# Minibinder variants against the RelE toxin

A tryptophan on the N-terminal strand was the most distinctive residue of this site on RelE, the toxin of a bacterial addiction module. The rest of the site lay mostly on helices, which mixed nonpolar and charged side chains.

Target sequence: MRLRWTTPALRDFEELGDDIARENPAAAARVVTNMFDRTELLAKHPHVGRPGRVPGTRELVVTGTPYIIPYRVCGDVVQILAVLHGSRRWRDSFK

Starting design, an 84-residue minibinder: MKKYSKEDKELFEKVVEAAKEARKGGEFLDIKDFEDHFDSIKEIFDDVTDEIFKKAEKGEVSKEDYKIVLYRKKFIASYKAQNQ

Backbone model:
């Protein structure tokens, strides 16, 4: 399957990495790489995430981090919707 | 001696500069000028980021190093968005 980031998801991802990098660039590099590599797995294993809180979505829990990646499987595309901290309020919809 | 052509190195540097300019959170790179060279540019990114991860094991990553890691991800995501 093909993997595609949405603009909001890419923004979330970059803001997360930049926030970590203010204090710890090495940790930021590891976290952004781990998260990116986890999303690449979704192209091979699109159903590995749990059913999402938003109907029609799934959620990838990034092991070893507090982060969750909502995504949607549409035809042959896995669409990354957001990058969220697990303790934050969930969005009612993605767009 | 070196495994990268002069042209590939120049394109890599142009991608890095373009990624710096697209820093306004979540903007995809315009990859039209680079798409025919994706594999060679990605190879340079891979080699550079491999060296950064060796440094990361010792806690020796700078903010500039972190940005290169991020630019690689942005380049890959932008290519997929435009060519998938």
């Amino acid at each position: 399957m093909r993997l595609r980031w949405t603009t909001p998801a890419l923004r979330d991802f970059e803001e997360l990495g930049d926030d970590i990098a203010r204090e710890n660039p090495a940790a930021a590099a590891r976290v952004v790489t781990n998260m990116f590599d986890r999303t690449e797995l979704l192209a091979k294993h699109p159903h590995v995430g749990r059913p999402g809180r938003v109907p029609g979505t799934r959620e990838l829990v990034v092991t070893g981090t507090p982060y969750i990646i909502p995504y949607r499987v549409c035809g042959d595309v896995v669409q990354i919707l957001a990058v969220l901290h697990g303790s934050r309020r969930w969005r009612d919809s993605f767009k | 001696m070196k495994k990268y052509s002069k042209e590939d190195k120049e394109l890599f540097e142009k991608v890095v500069e373009a990624a710096k300019e697209a820093r306004k959170g979540g903007e995809f790179l315009d990859i039209k000028d680079f798409e025919d060279h994706f594999d060679s540019i990605k190879e340079i990114f891979d080699d550079v980021t491999d060296e950064i991860f060796k440094k990361a094991e010792k806690g020796e990553v700078s903010k500039e190093d972190y940005k290169i890691v991020l630019y690689r991800k942005k380049f890959i995501a932008s290519y997929k968005a435009q060519n998938q």

All structures were modelled, and each mutation's effect on binding was computed rather than measured. In the starting design, the binder's third helix ran along the target, with further contacts from its second helix, two loops and the C-terminus. Each variant was one mutation of the baseline, meaning the best design up to that point, and was compared with it.

1. F53->Y, in the binder's second helix, scored far below the starting design. The phenylalanine had rested against target A29 and T33, whereas the tyrosine hydrogen-bonded to T33 and left A29. Binder V69 also lost target A29, and binder F28 lost target T6 and T7. The hydroxyl may have shifted the binder at a cost in nonpolar contact, which a new salt bridge from binder K73 to target D37 apparently did not repay.

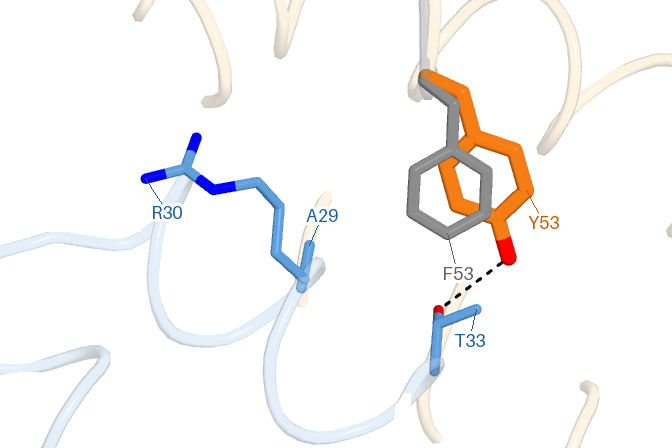
F53->Y beside target A29, R30 and T33, with the old side chain in gray, the new one in orange and target residues in blue. Each close-up shows one of several predicted models, with close polar atoms joined by dashes; the text counts only contacts that most of the models share.

2. G26->I, in a binder loop, was predicted to be highly damaging. The glycine's backbone hydrogen bond to target E14 disappeared, and the isoleucine found no lasting partner. Nearby, binder F28 came away from target T6, T7 and L10, although binder K73 again paired with target D37. A branched side chain probably could not adopt the loop shape that glycine allowed.

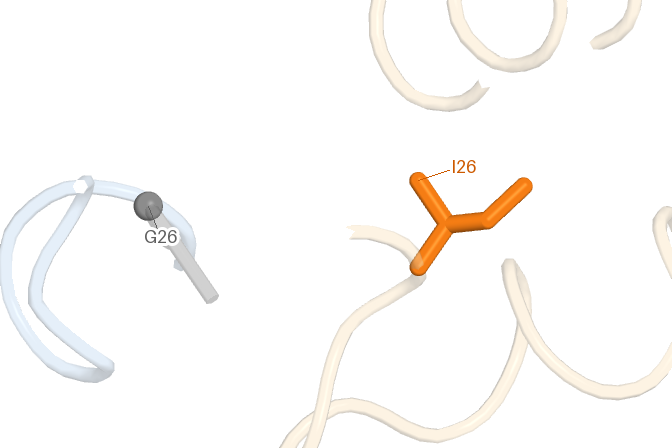
G26->I, with the old binder laid onto the new pose and no target residue near enough to draw.

3. F53->L was expected to enhance affinity, and this variant became the baseline. Leucine kept the contacts with target A29 and T33, while binder A56 now reached target A26 and R30. Binder Y66 gave up target P25 and V32. A smaller side chain that was still hydrophobic plausibly let the second helix settle closer to the target.

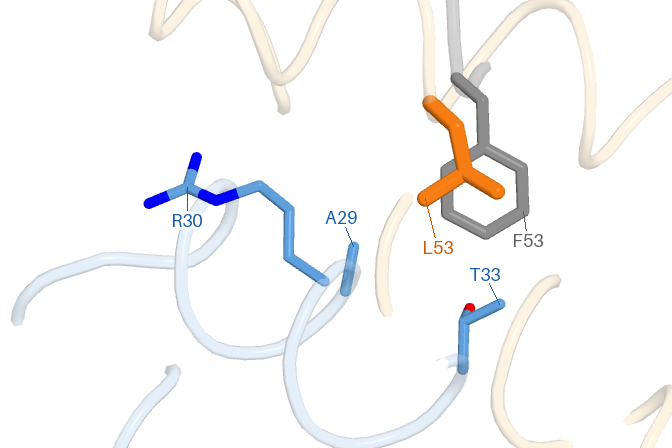
F53->L with target A29, R30 and T33.

4. G26->E scored below the new baseline. The glutamate only grazed target L10, and the backbone hydrogen bond to target E14 was gone. An acid near E14 may have been unwelcome, but the loss of glycine's backbone freedom would account for both this result and the isoleucine one.

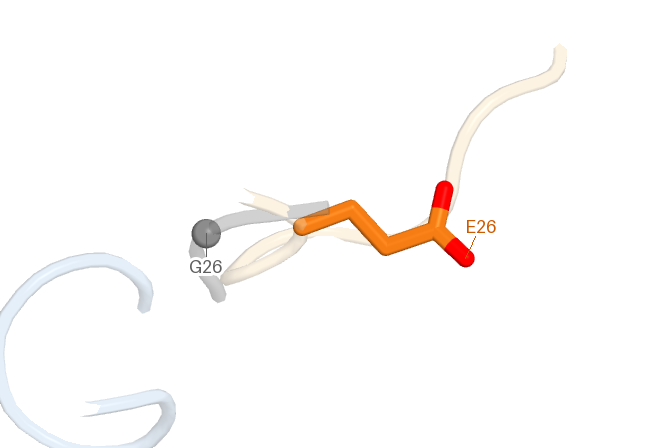
G26->E, with the old binder superposed on the new pose and no target residue within drawing range.

5. Y66->L, in the binder's third helix, was expected to reduce affinity sharply. The tyrosine had lain across target G17, D18, A21 and A28, hydrogen-bonding to the backbone of G17 and D18 and to the D18 side chain. With leucine, the complex could not be modelled reliably, so its contacts were unknown. Glycine and alanine leave room for a flat ring against a helix, and leucine presumably lacked both the shape and the hydroxyl to use that space.

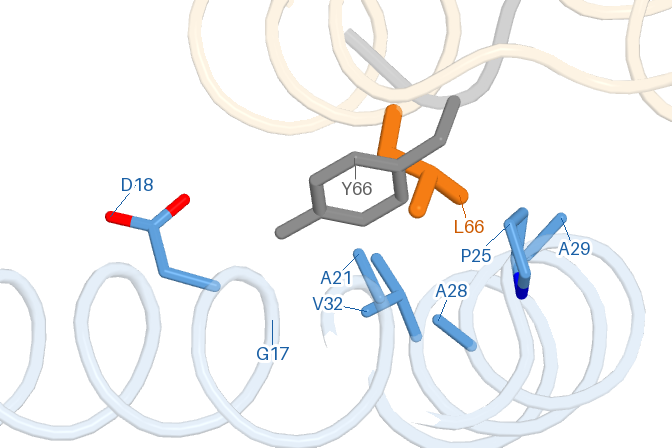
Y66->L among target G17, D18, A21, P25, A28, A29 and V32.

6. K74->L, also in the third helix, was predicted to be tolerated, with no gain, so the baseline kept its lysine. A salt bridge to target E14 gave way to a nonpolar contact with target L10. Binder R23 formed salt bridges with target E14 and D18, while binder G26 and K67 lost their respective bonds to those residues. The gains and losses seem to have cancelled.

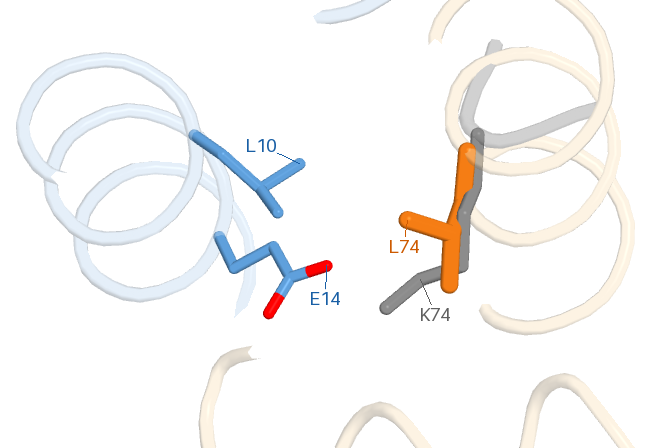
K74->L with target L10 and E14.

7. K80->L, late in the third helix, scored about level with the baseline and was not carried forward. The lysine had formed a salt bridge with target E40, while the leucine merely brushed target L3 and R4. Binder V69 picked up target V32. The salt bridge evidently added little, as is common for ion pairs near the edge of an interface.

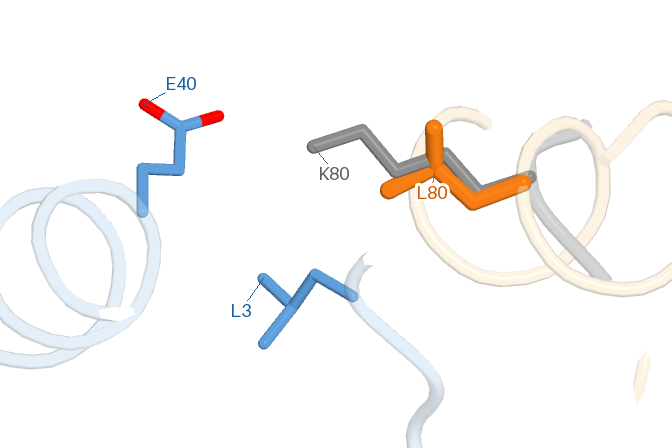
K80->L with target L3 and E40.

8. Y66->E was predicted to be severely damaging. As with leucine, no dependable binding arrangement emerged. Glutamate had no ring to lay over target G17, A21 and A28, and would have put a negative charge where tyrosine had hydrogen-bonded to target D18. Together, the two variants suggested that neither hydrophobicity nor polarity alone could replace tyrosine.

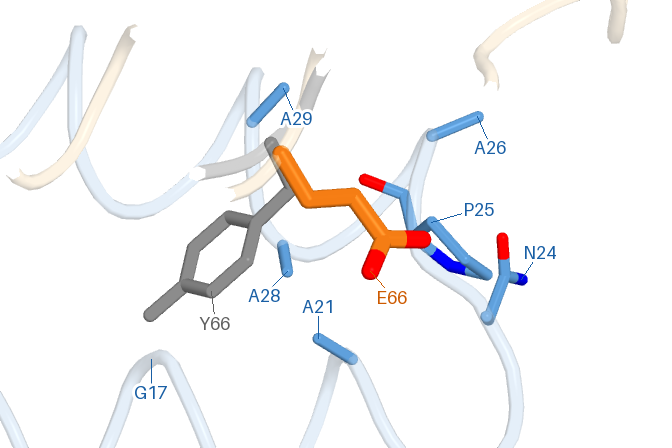
Y66->E laid onto the earlier design's pose, with target residues including G17, A21, P25 and A28.

9. G26->M scored far below the baseline. Methionine made no persistent contact, and the backbone bond to target E14 was lost once more. Binder F28 let go of target W5 and L10, and binder Q84 lost its backbone bond to target R4, losses that new contacts along the third helix did not offset. Since methionine is unbranched, the difficulty at this position seemed to extend to sizeable side chains in general.

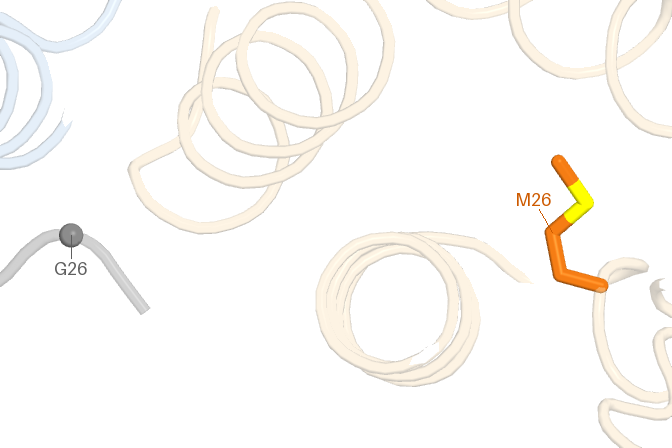
G26->M, with the old binder overlaid on the new pose and no target residue close enough to show.

10. L53->A was expected to hurt. Alanine was too short to hold target A29 and T33 as leucine had, and binder A56 stopped nestling against target R30. Binder Y66 and K74 gained target V32 and L10, respectively, without making up the difference. The advantage of leucine over phenylalanine therefore looked like a matter of fit, with a limit to how small the side chain could be.

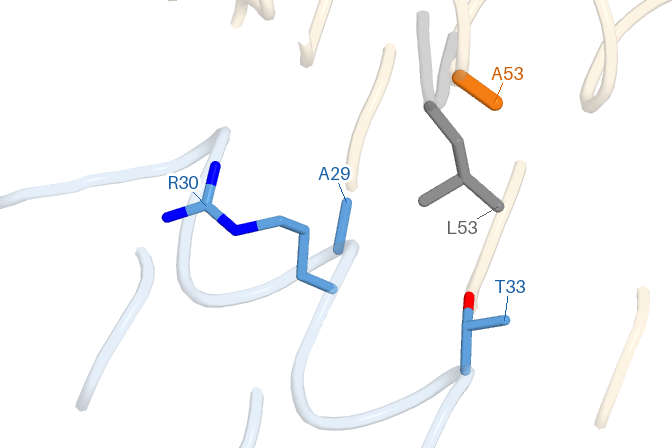
L53->A with target A29, R30 and T33.

11. A56->M, in the second helix, was expected to reduce affinity greatly. The alanine had sat against target A26 and R30, with a backbone hydrogen bond to R30. Methionine touched A29 and R30 but lost A26 and that bond, and binder L53 parted from target A29 and T33. The longer side chain likely propped the helix away from the target.

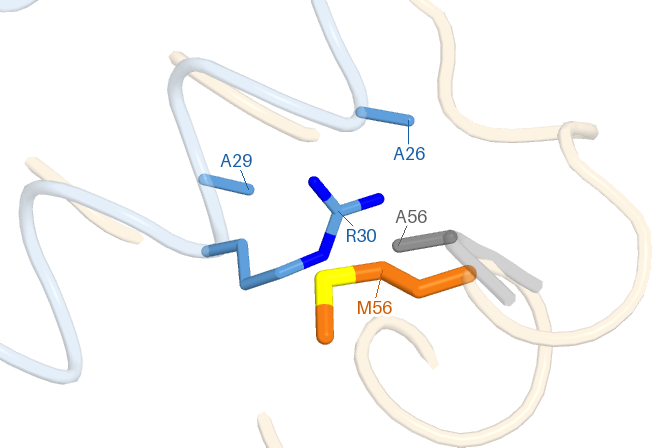
A56->M with target A26, A29 and R30.

12. V61->D, in the loop before the binder's third helix, was predicted to be very damaging. Valine had covered target P25 and A26, and the aspartate variant could not be placed on the target with any certainty. Proline and alanine side chains offer a carboxylate no partner, so the cost of burying a charge was a reasonable explanation.

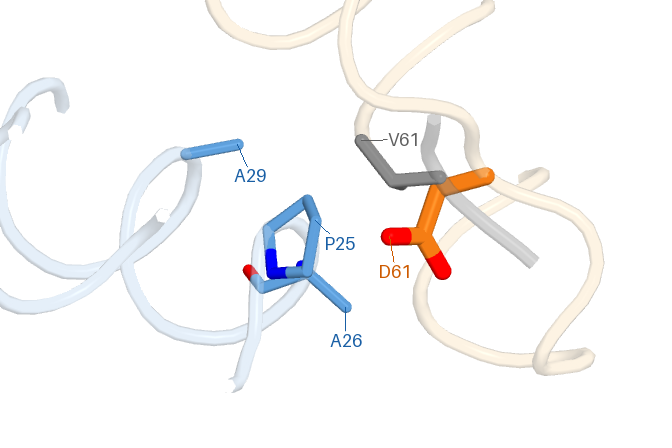
V61->D laid onto the earlier design's pose, near target P25, A26 and A29.

13. K80->H was expected neither to help nor to hurt, and the baseline stood. Histidine traded the salt bridge with target E40 for a backbone hydrogen bond with target R4. Elsewhere, binder R72 paired with target D37, and binder K67 separated from target D18. Like leucine, histidine pointed to a permissive position.

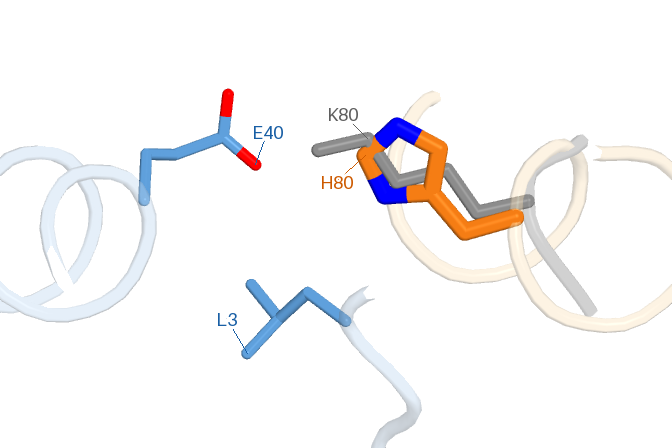
K80->H with target L3 and E40.

14. A56->E scored below the baseline. Glutamate stayed in contact with target A26 and R30 and formed a salt bridge with R30, but the backbone hydrogen bond was lost. Charge pairing may explain why it fared less poorly than methionine, yet both variants suggested that this tight spot favored a small residue.

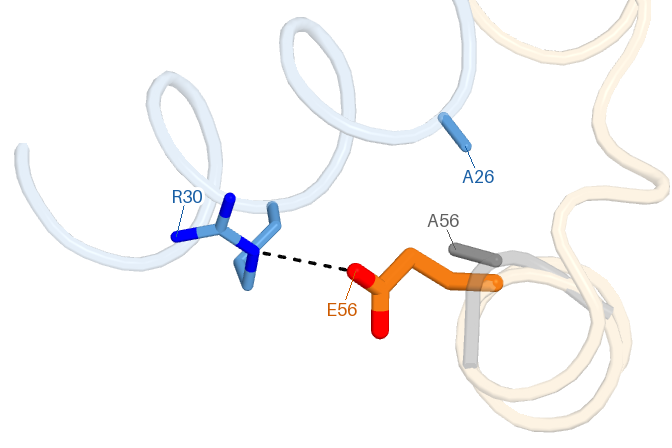
A56->E with target A26 and R30.

15. I76->H, in the third helix, was expected to reduce affinity. Both side chains leaned on target F36, and the only other change was that binder Y66 regained target P25, so the contacts did not explain the result. The more polar histidine may simply have been a poorer cover for a phenyl ring.

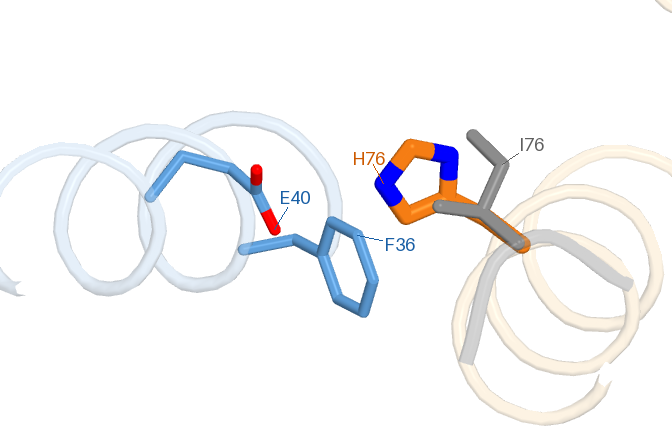
I76->H with target F36 and E40.

16. R72->I, one turn earlier in the same helix, was predicted to be damaging. Arginine had made only glancing contact with target F36, and isoleucine made none that lasted. So small a change offered no clear cause. A β-branched residue may have suited the helix less well, or the positive charge may have been useful near target D37.

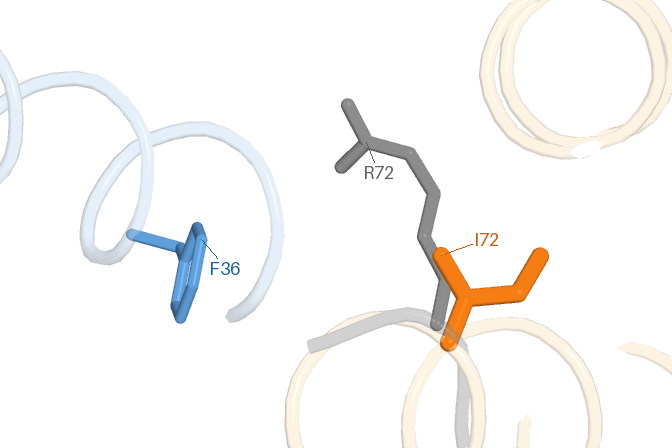
R72->I with target F36.

17. K73->I, in the third helix, was predicted to be advantageous and joined L53 in the baseline. Lysine had lain among target W5, F13 and F36 with no salt bridge. Isoleucine gave up W5, kept F13 and F36 and added target V32, which binder Y66 also regained. This hydrophobic patch probably preferred a nonpolar side chain to one carrying an unpaired charge.

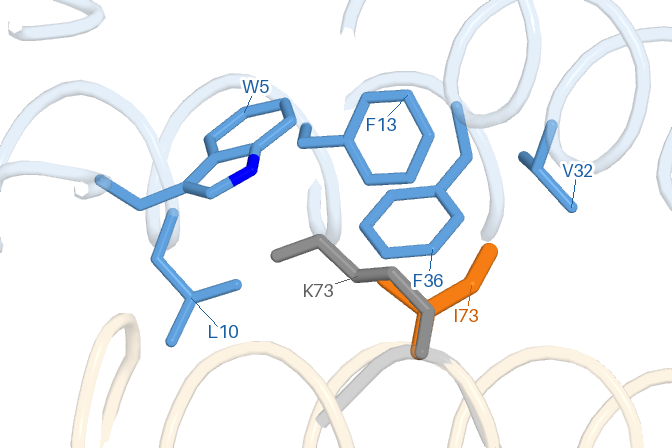
K73->I among target W5, L10, F13, V32 and F36.

18. F28->P, in the same binder loop as G26, scored about even with that baseline and was not kept. Phenylalanine had spread over target W5, T6, T7 and L10, whereas proline met only T7. Binder G25 lost a backbone hydrogen bond to target R11, and binder A77 gained target L10. Either the ring contributed less than its footprint implied, or a stiffer loop and the new contact compensated.

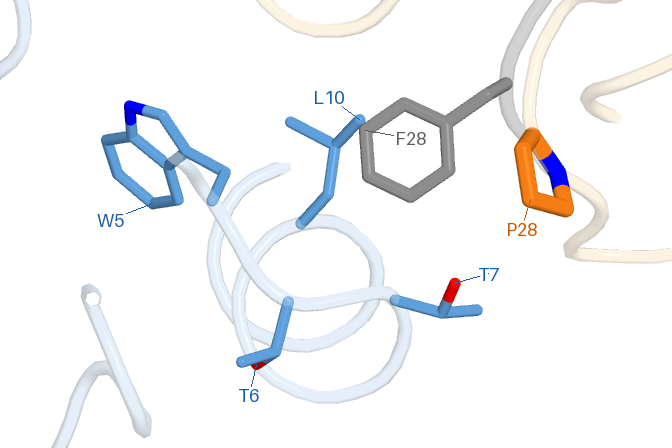
F28->P with target W5, T6, T7 and L10.

The best design overall was variant 17, which carried F53->L and K73->I. It scored far above the starting design, and its interface was predicted with confidence.

Final sequence: MKKYSKEDKELFEKVVEAAKEARKGGEFLDIKDFEDHFDSIKEIFDDVTDEILKKAEKGEVSKEDYKIVLYRIKFIASYKAQNQ

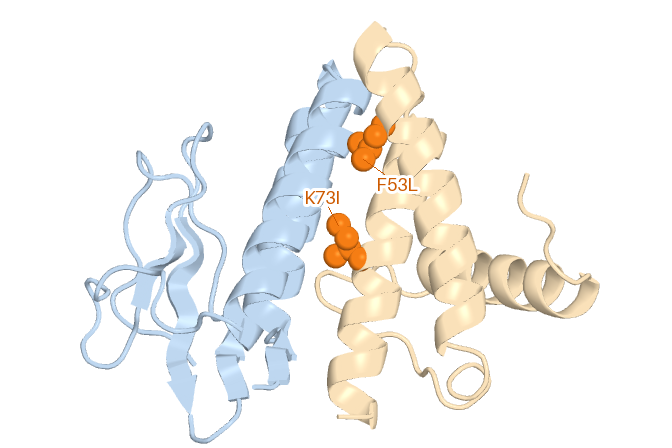
The final complex, with the target in pale blue, the binder in pale orange and the mutated side chains L53 and I73 as orange spheres.

Taken together, the predictions favored a close, largely nonpolar fit built around binder Y66, whose ring lay over small target residues while it hydrogen-bonded to target G17 and D18. Along the same helix, they favored isoleucine at binder positions 73 and 76, facing the patch of target F13, V32 and F36. The target surface from P25 to T33 was best matched by modest hydrophobic residues on the binder: leucine at 53, alanine at 56 and valine at 61. Glycine was preferred at binder position 26, where its backbone reached target E14, and arginine was preferred to isoleucine at 72 for unclear reasons.

The predictions disfavored replacing binder Y66 or G26, placing an aromatic or very short residue at 53, enlarging 56, or putting charged or polar side chains at 61, 73 and 76. Binder positions 28, 74 and 80 accepted the mutations tried, so neither a broad contact nor a salt bridge was enough to mark a residue as essential to predicted affinity.